Student: What are the target and the starting design, and how do they fit together?

Tutor: The target is an RNA-binding S4 domain-containing protein from flowering plants. All structures and binding outcomes here are computed predictions, not measurements.

Student: The target's sequence is EQVGKVGVSCTQIPLLAIEYEPPRTKSFKTVESSLRVDAVASAGFKISRTKLGSMISSGDVRVNWSLVSKSGATLKAGDVVSVSGMGRLKIGEIVTTKKGKYVIQLIQYL

The starting design, a 93-residue helical minibinder, is HLTAAELRRRRRREEEEEAGGYSPPERLRRRFMRNLTEMTEDFMMEMMDLLHEYKKSNSPRERRRILMRMIRDLFRFIRASIILILRYLRRAQ

The predicted pose of the binder on its target:
């Protein structure tokens, strides 16, 4: 049966691949003493921790779609942080240094 | 061509500039709509990313892991949306 034909082999390659374009991202690493959402998101979005704290209080910050209730909530690899007006930030690899700090890969969506 | 992030910042600035001309109830509604829109956009893009990964997966175990993540994120998104809507309705009264 070839109706849709696989689109058979052809549709596997062109239609699905062409219709989806991966979002533009910028990946970088930051060194933080803490995995707290206020510390990491402040570094990722380049806004002060004071401003981020006020945004958390206003209900403008989410982790994995859930409202952040406290600025001290901790992040782990794979978490998605959203800040209203700023977009989303995905947490990549986290590596602990000898001094107990964290090297955190951040994937910022452009 | 502006990036998605630049478009969001532009919309945010435009809303802030317009806020001086709107009443407090109108500002509340516009802020709510912005928050809901951005949360939905981020969720849809994350689902598309996960679907893309699912299609590229070579392993049933990996596919199951991705599917469970999509399901979990869907329920989280629904709950977060309901909370946002309920907060808006209470504040608008």

Tutor: Its second helix runs along the target from Asp60 and Ser84, past Arg88 and Lys90, to Pro23 and Tyr20. The second and third helices both meet target Trp65, while the first reaches target Gly85 and Leu110.

Student: How does the binder fare with p.Glu46Gln/p.Arg76Leu?

Tutor: Glu46 lies against target Trp65 and forms salt bridges with target Arg88 and Lys90; Arg76 touches target Asn64. The pair is predicted to strengthen binding and becomes the current lead. The pose shifts, Gln46 gives up the salt bridges but keeps Trp65, and Leu76 reaches both Asn64 and Trp65. Extra hydrophobic cover for the tryptophan may help, though neither change is tested alone.

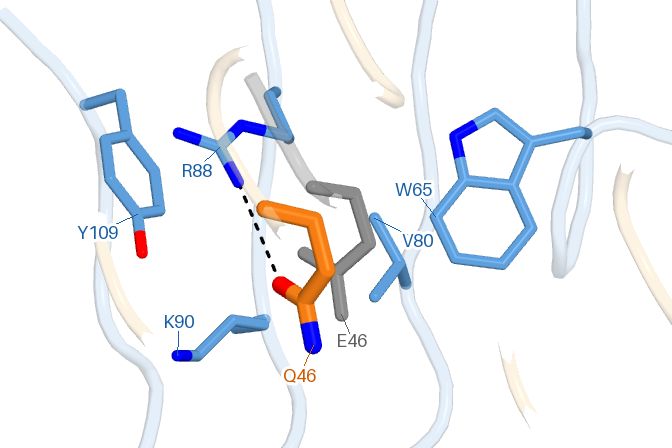
The change p.Glu46Gln near target Trp65, Arg88 and Lys90, with the old side chain gray, the new one orange and target residues blue. Only one of the repeated predictions is pictured each time, with dashes for its possible hydrogen bonds; the description keeps to bonds found in a majority of the models.

Student: What about p.Arg8His/p.His52Tyr?

Tutor: Arg8 grazes target Gly85, and His52 rests on target Tyr20. The modelled interface improves, making this the current lead. His8 meets target Ser84, while Tyr52 spans target Tyr20 and Pro22. Aromatic rings stack well on proline, which could explain the gain.

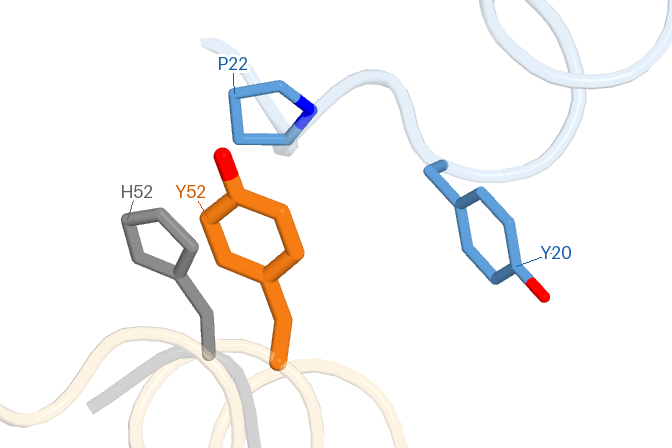
The change p.His52Tyr beside target Tyr20 and Pro22.

Student: And p.His8Phe/p.Glu38Phe?

Tutor: His8 touches target Ser84; Glu38 hydrogen-bonds to that serine and pairs with target Arg62. This candidate is predicted to bind much worse. In a shifted pose, Phe8 meets target Lys51 and Phe38 leans on Ser84. A phenyl ring can replace neither of the glutamate's polar bonds, a plausible cost.

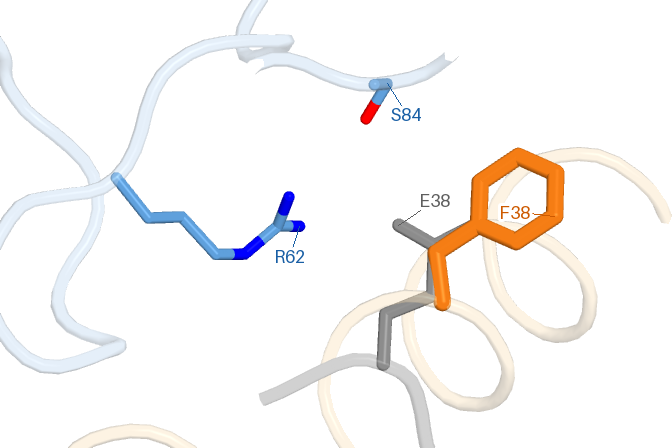
The change p.Glu38Phe near target Arg62 and Ser84.

Student: What happens with p.Phe43Tyr/p.Leu76Ile?

Tutor: Both original residues contact target Trp65, and Leu76 also touches target Asn64. The modelled interface deteriorates sharply. The replacements keep those partners, although binder Gln46 loses a hydrogen bond to target Arg88. The added hydroxyl or isoleucine's branching may fit poorly, but the contacts offer no clear explanation.

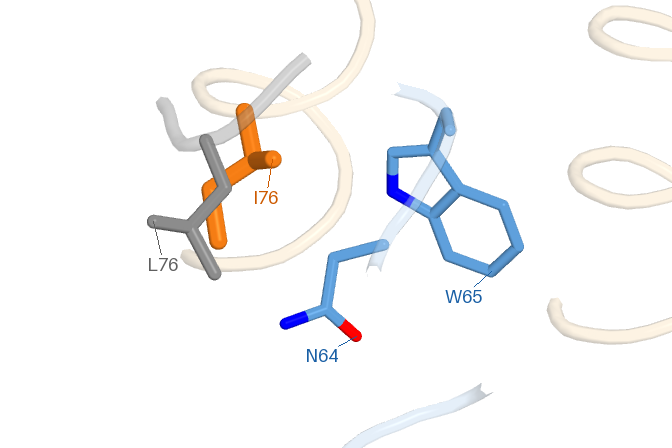
The change p.Leu76Ile beside target Asn64 and Trp65.

Student: How about p.Tyr52Lys/p.Leu76Ile?

Tutor: Tyr52 covers target Tyr20 and Pro22, and Leu76 covers target Asn64 and Trp65. Binding is predicted to weaken greatly, and no reliable placement of the binder emerges. Ile76 appears in both this setback and the previous one, making it a suspect, though losing the ring at 52 could also matter.

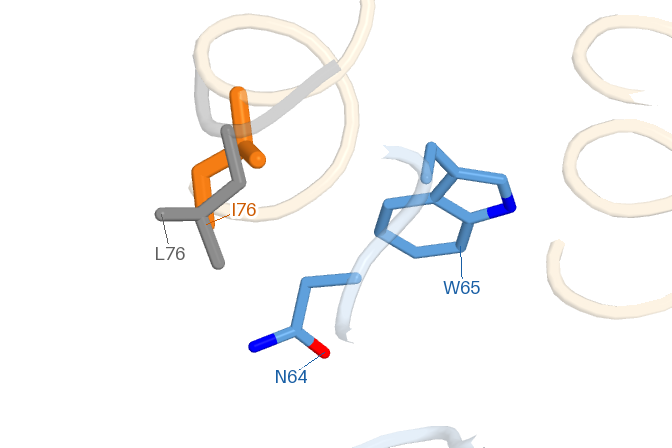
The change p.Leu76Ile with target Asn64 and Trp65.

Student: What does p.Met39Leu/p.Leu84Ile do?

Tutor: Met39 sits against target Trp65, while binder Leu84 brushes target Leu67. The candidate is predicted to bind far worse. Leu39 still meets Trp65, Ile84 skims target Arg62, and the pose moves, costing the first helix contacts with target Gly85 and Met86. Branched leucine may fit less easily than flexible methionine.

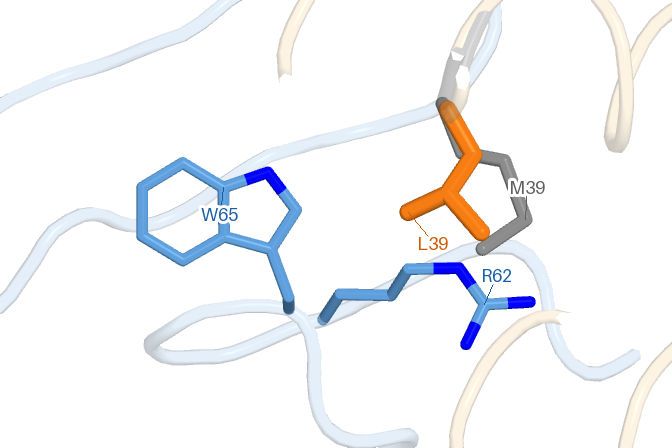
The change p.Met39Leu near target Arg62 and Trp65, with the old binder laid onto the new pose.

Student: And p.His8Arg/p.Ala80Ser?

Tutor: His8 contacts target Ser84, and Ala80 nestles against target Trp65 and Ser66. The modelled interface deteriorates badly. Arg8 only grazes target Gly85, while Ser80 hydrogen-bonds to both of alanine's partners. Those bonds may not repay the cost of stripping water from a hydroxyl, or losing His8 may be responsible.

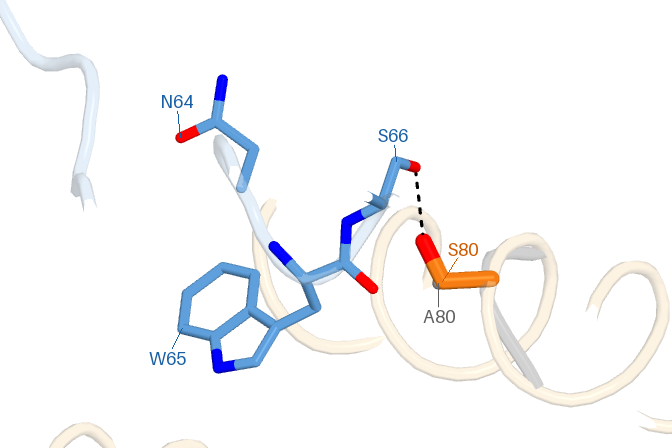
The change p.Ala80Ser near target Asn64, Trp65 and Ser66, with the old binder laid onto the new pose.

Student: What comes of p.Met45Trp/p.Asp49Tyr?

Tutor: Met45 hardly reaches target Arg88. Asp49 forms a salt bridge with it and touches target Pro23 and Tyr109. The pair is predicted to weaken binding severely. Trp45 now contacts Pro23 and Arg88, while Tyr49 turns toward target Thr25 and Lys90. Two large rings a helical turn apart may crowd this patch.

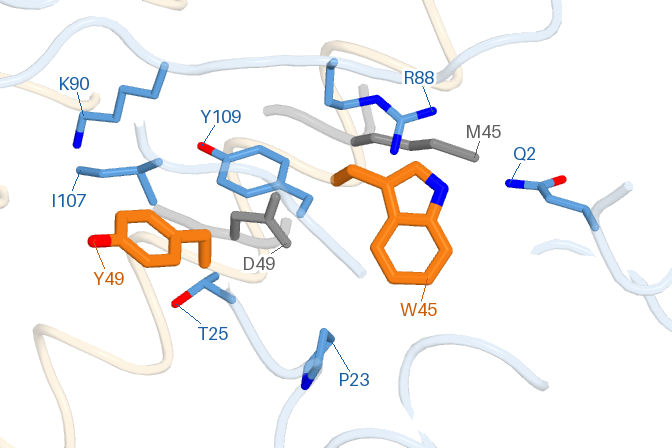
The changes p.Met45Trp/p.Asp49Tyr near target Pro23, Thr25, Arg88 and Lys90.

Student: What about p.Thr3Asn/p.Arg72Gln?

Tutor: Thr3 brushes target Leu110, and Arg72 pairs with target Asp79. Predicted binding is about the same, so the current lead stays. Neither replacement makes a lasting contact, suggesting that the original contacts contribute little.

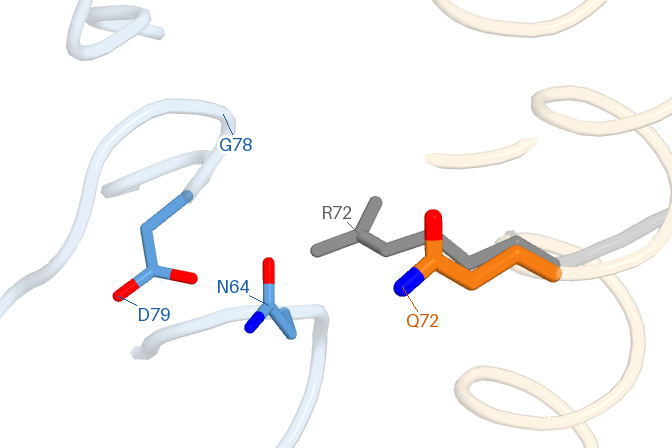
The change p.Arg72Gln near target Asn64, Gly78 and Asp79.

Student: How does p.Met39Ala/p.Arg69Glu fare?

Tutor: Met39 contacts target Trp65. Arg69 hydrogen-bonds to the backbone of target Gly78 and sits near target Lys90, another positive charge. This candidate is predicted to bind better and becomes the current lead. Ala39 lightly touches target Arg62 and Trp65, and Glu69 forms a salt bridge with Lys90. Turning repulsion into attraction is a likely reason, though the smaller residue at 39 may contribute.

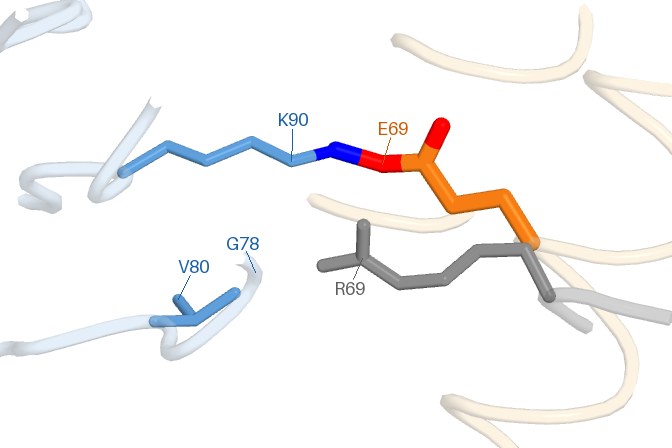
The change p.Arg69Glu near target Gly78, Val80 and Lys90.

Student: And p.Asn35Asp/p.Asp49His?

Tutor: Asn35 touches target Leu67 and makes a backbone hydrogen bond with target Arg62; Asp49 contacts target Pro23, Arg88 and Tyr109. The modelled interface holds roughly level, and the lead stands. The pose shifts, Asp35 adds a salt bridge to Arg62, and His49 keeps only Tyr109. The new bridge may offset the one lost to Arg88.

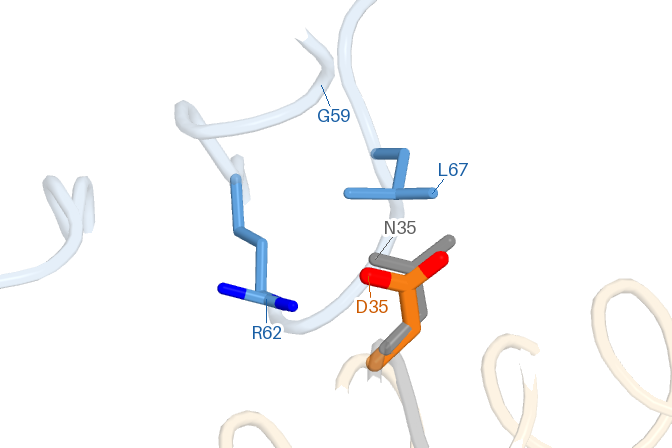
The change p.Asn35Asp near target Gly59, Arg62 and Leu67.

Student: What happens with p.Glu6Gln/p.Asp49Glu?

Tutor: Glu6 has no stable partner, while Asp49 pairs with target Arg88 beside Pro23 and Tyr109. Predicted binding hardly differs, so neither change is kept. Gln6 remains free and, as the pose adjusts, Glu49 pairs with target Arg24 while keeping Tyr109. One arginine apparently substitutes for another.

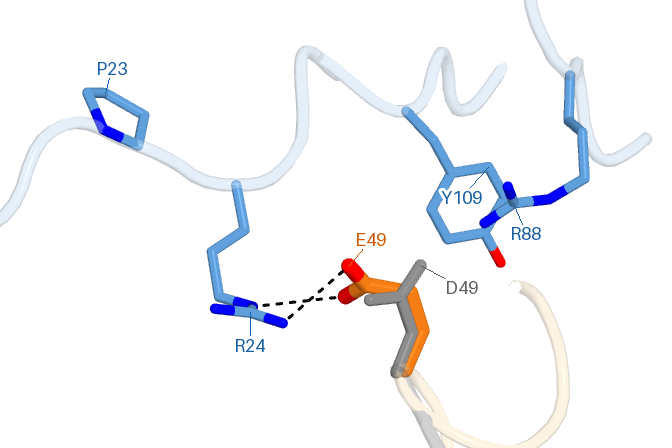
The change p.Asp49Glu among target Pro23, Arg24, Arg88 and Tyr109.

Student: How about p.Ala39Leu/p.Glu69Ser?

Tutor: Ala39 skims target Arg62 and Trp65, and Glu69 pairs with target Lys90. Binding is predicted to weaken sharply. Ser69 finds no steady partner. Leu39 contacts Trp65, but binder Leu76 loses that ring and binder Glu38 loses Arg62. Leucine at 39 again accompanies a large drop, perhaps by displacing neighbours, although the missing Lys90 bridge could matter too.

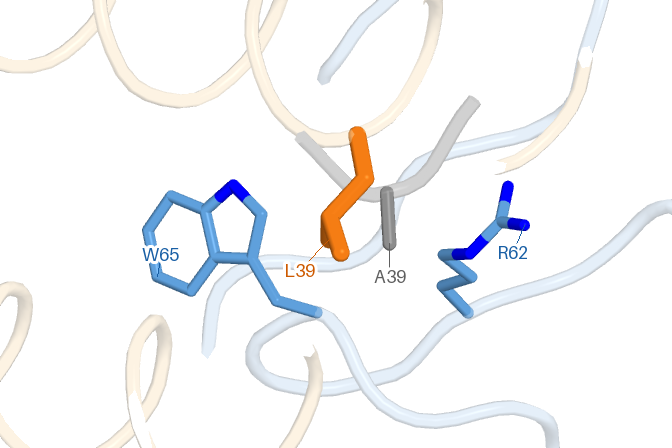
The change p.Ala39Leu beside target Arg62 and Trp65.

Student: And p.Leu7Glu/p.Ala39Asn?

Tutor: Leu7 makes no consistent contact, and Ala39 only brushes target Arg62 and Trp65. The modelled interface deteriorates. Glu7 stays free, while Asn39 touches both target residues and hydrogen-bonds to the Trp65 backbone. Binder Asn35 loses its backbone bond with Arg62, so asparagine, like leucine, may disturb its neighbours.

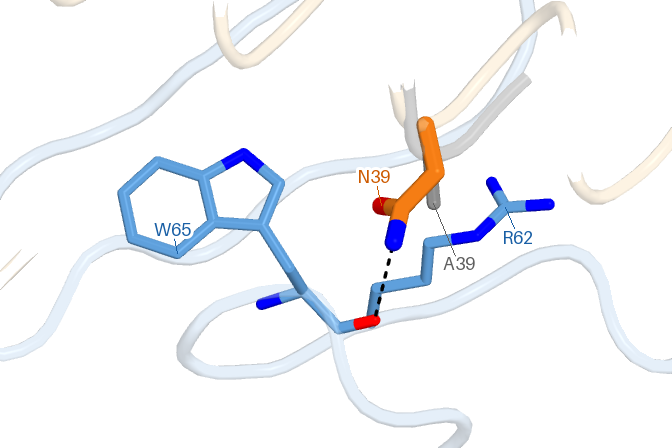
The change p.Ala39Asn beside target Arg62 and Trp65.

Student: What does p.Glu38Arg/p.Phe43Gln do?

Tutor: Glu38 bonds to target Arg62 and Ser84, and Phe43 lies against target Trp65. Predicted binding stays about even, leaving the lead in place. With a shift in pose, Arg38 pairs with target Asp60, and Gln43 both touches and hydrogen-bonds to Trp65. Having opposite charges nearby may let this patch accept either sign at 38.

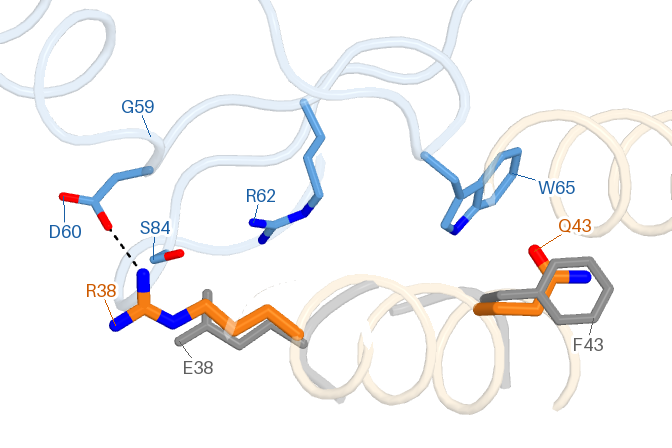
The changes p.Glu38Arg/p.Phe43Gln near target Asp60, Arg62, Trp65 and Ser84.

Student: What about p.Asn35Trp/p.Asp73Met?

Tutor: Asn35 has its backbone bond with target Arg62 and touches target Leu67; Asp73 adjoins target Trp65. The candidate is predicted to bind worse. Trp35 keeps only Leu67, while Met73 reaches Trp65 and target Val80. The added hydrophobic contact may not make up for losing the Arg62 bond.

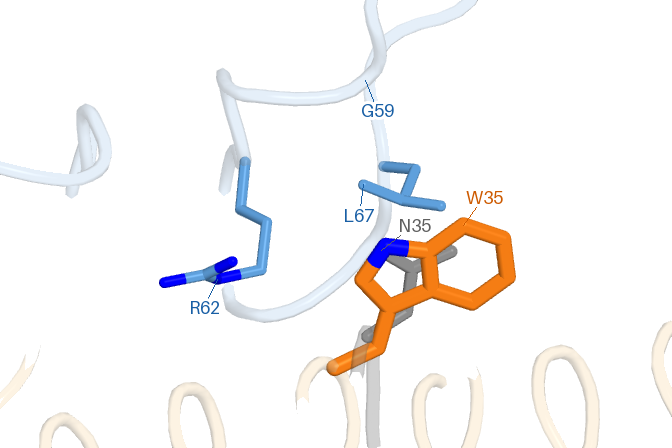
The change p.Asn35Trp near target Gly59, Arg62 and Leu67.

Student: Which design comes out best overall?

Tutor: The one carrying p.Arg8His/p.Met39Ala/p.Glu46Gln/p.His52Tyr/p.Arg69Glu/p.Arg76Leu. It is predicted to bind far better than the start, with a confidently modelled interface.

Its sequence is HLTAAELHRRRRREEEEEAGGYSPPERLRRRFMRNLTEATEDFMMQMMDLLYEYKKSNSPRERRRILMEMIRDLFLFIRASIILILRYLRRAQ

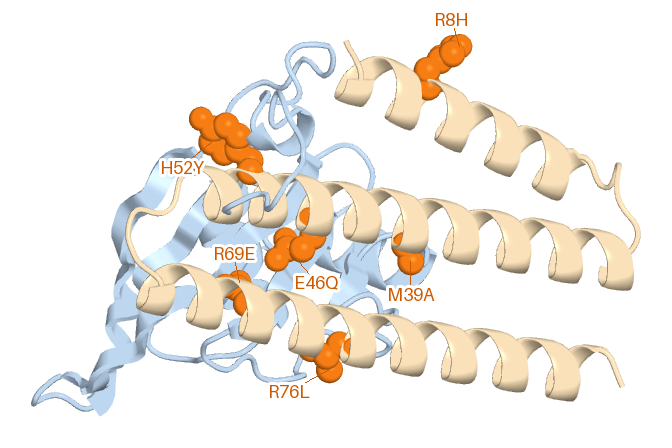
The whole final complex, with the target pale blue, the binder pale orange and side chains that differ from the start as orange spheres.

Student: So what does this target want from a binder?

Tutor: The predictions favor surrounding target Trp65 with binder Phe43, Gln46, Asp73, Leu76, Phe77 and Ala80, with a small alanine nearby at 39. They favor an acid at 69 facing target Lys90, and tyrosine at 52 against target Pro22 and Pro23. Polar side chains at binder 35, 38, 42 and 49 suit the patch around target Arg62, Ser82, Ser84 and Arg88, with some freedom over charge.

They disfavor leucine or asparagine at 39, isoleucine at 76, large aromatic rings at 35, 38 and 49, and possibly added hydroxyls at 43 and 80. Because every change comes paired with another, these individual preferences remain inferences.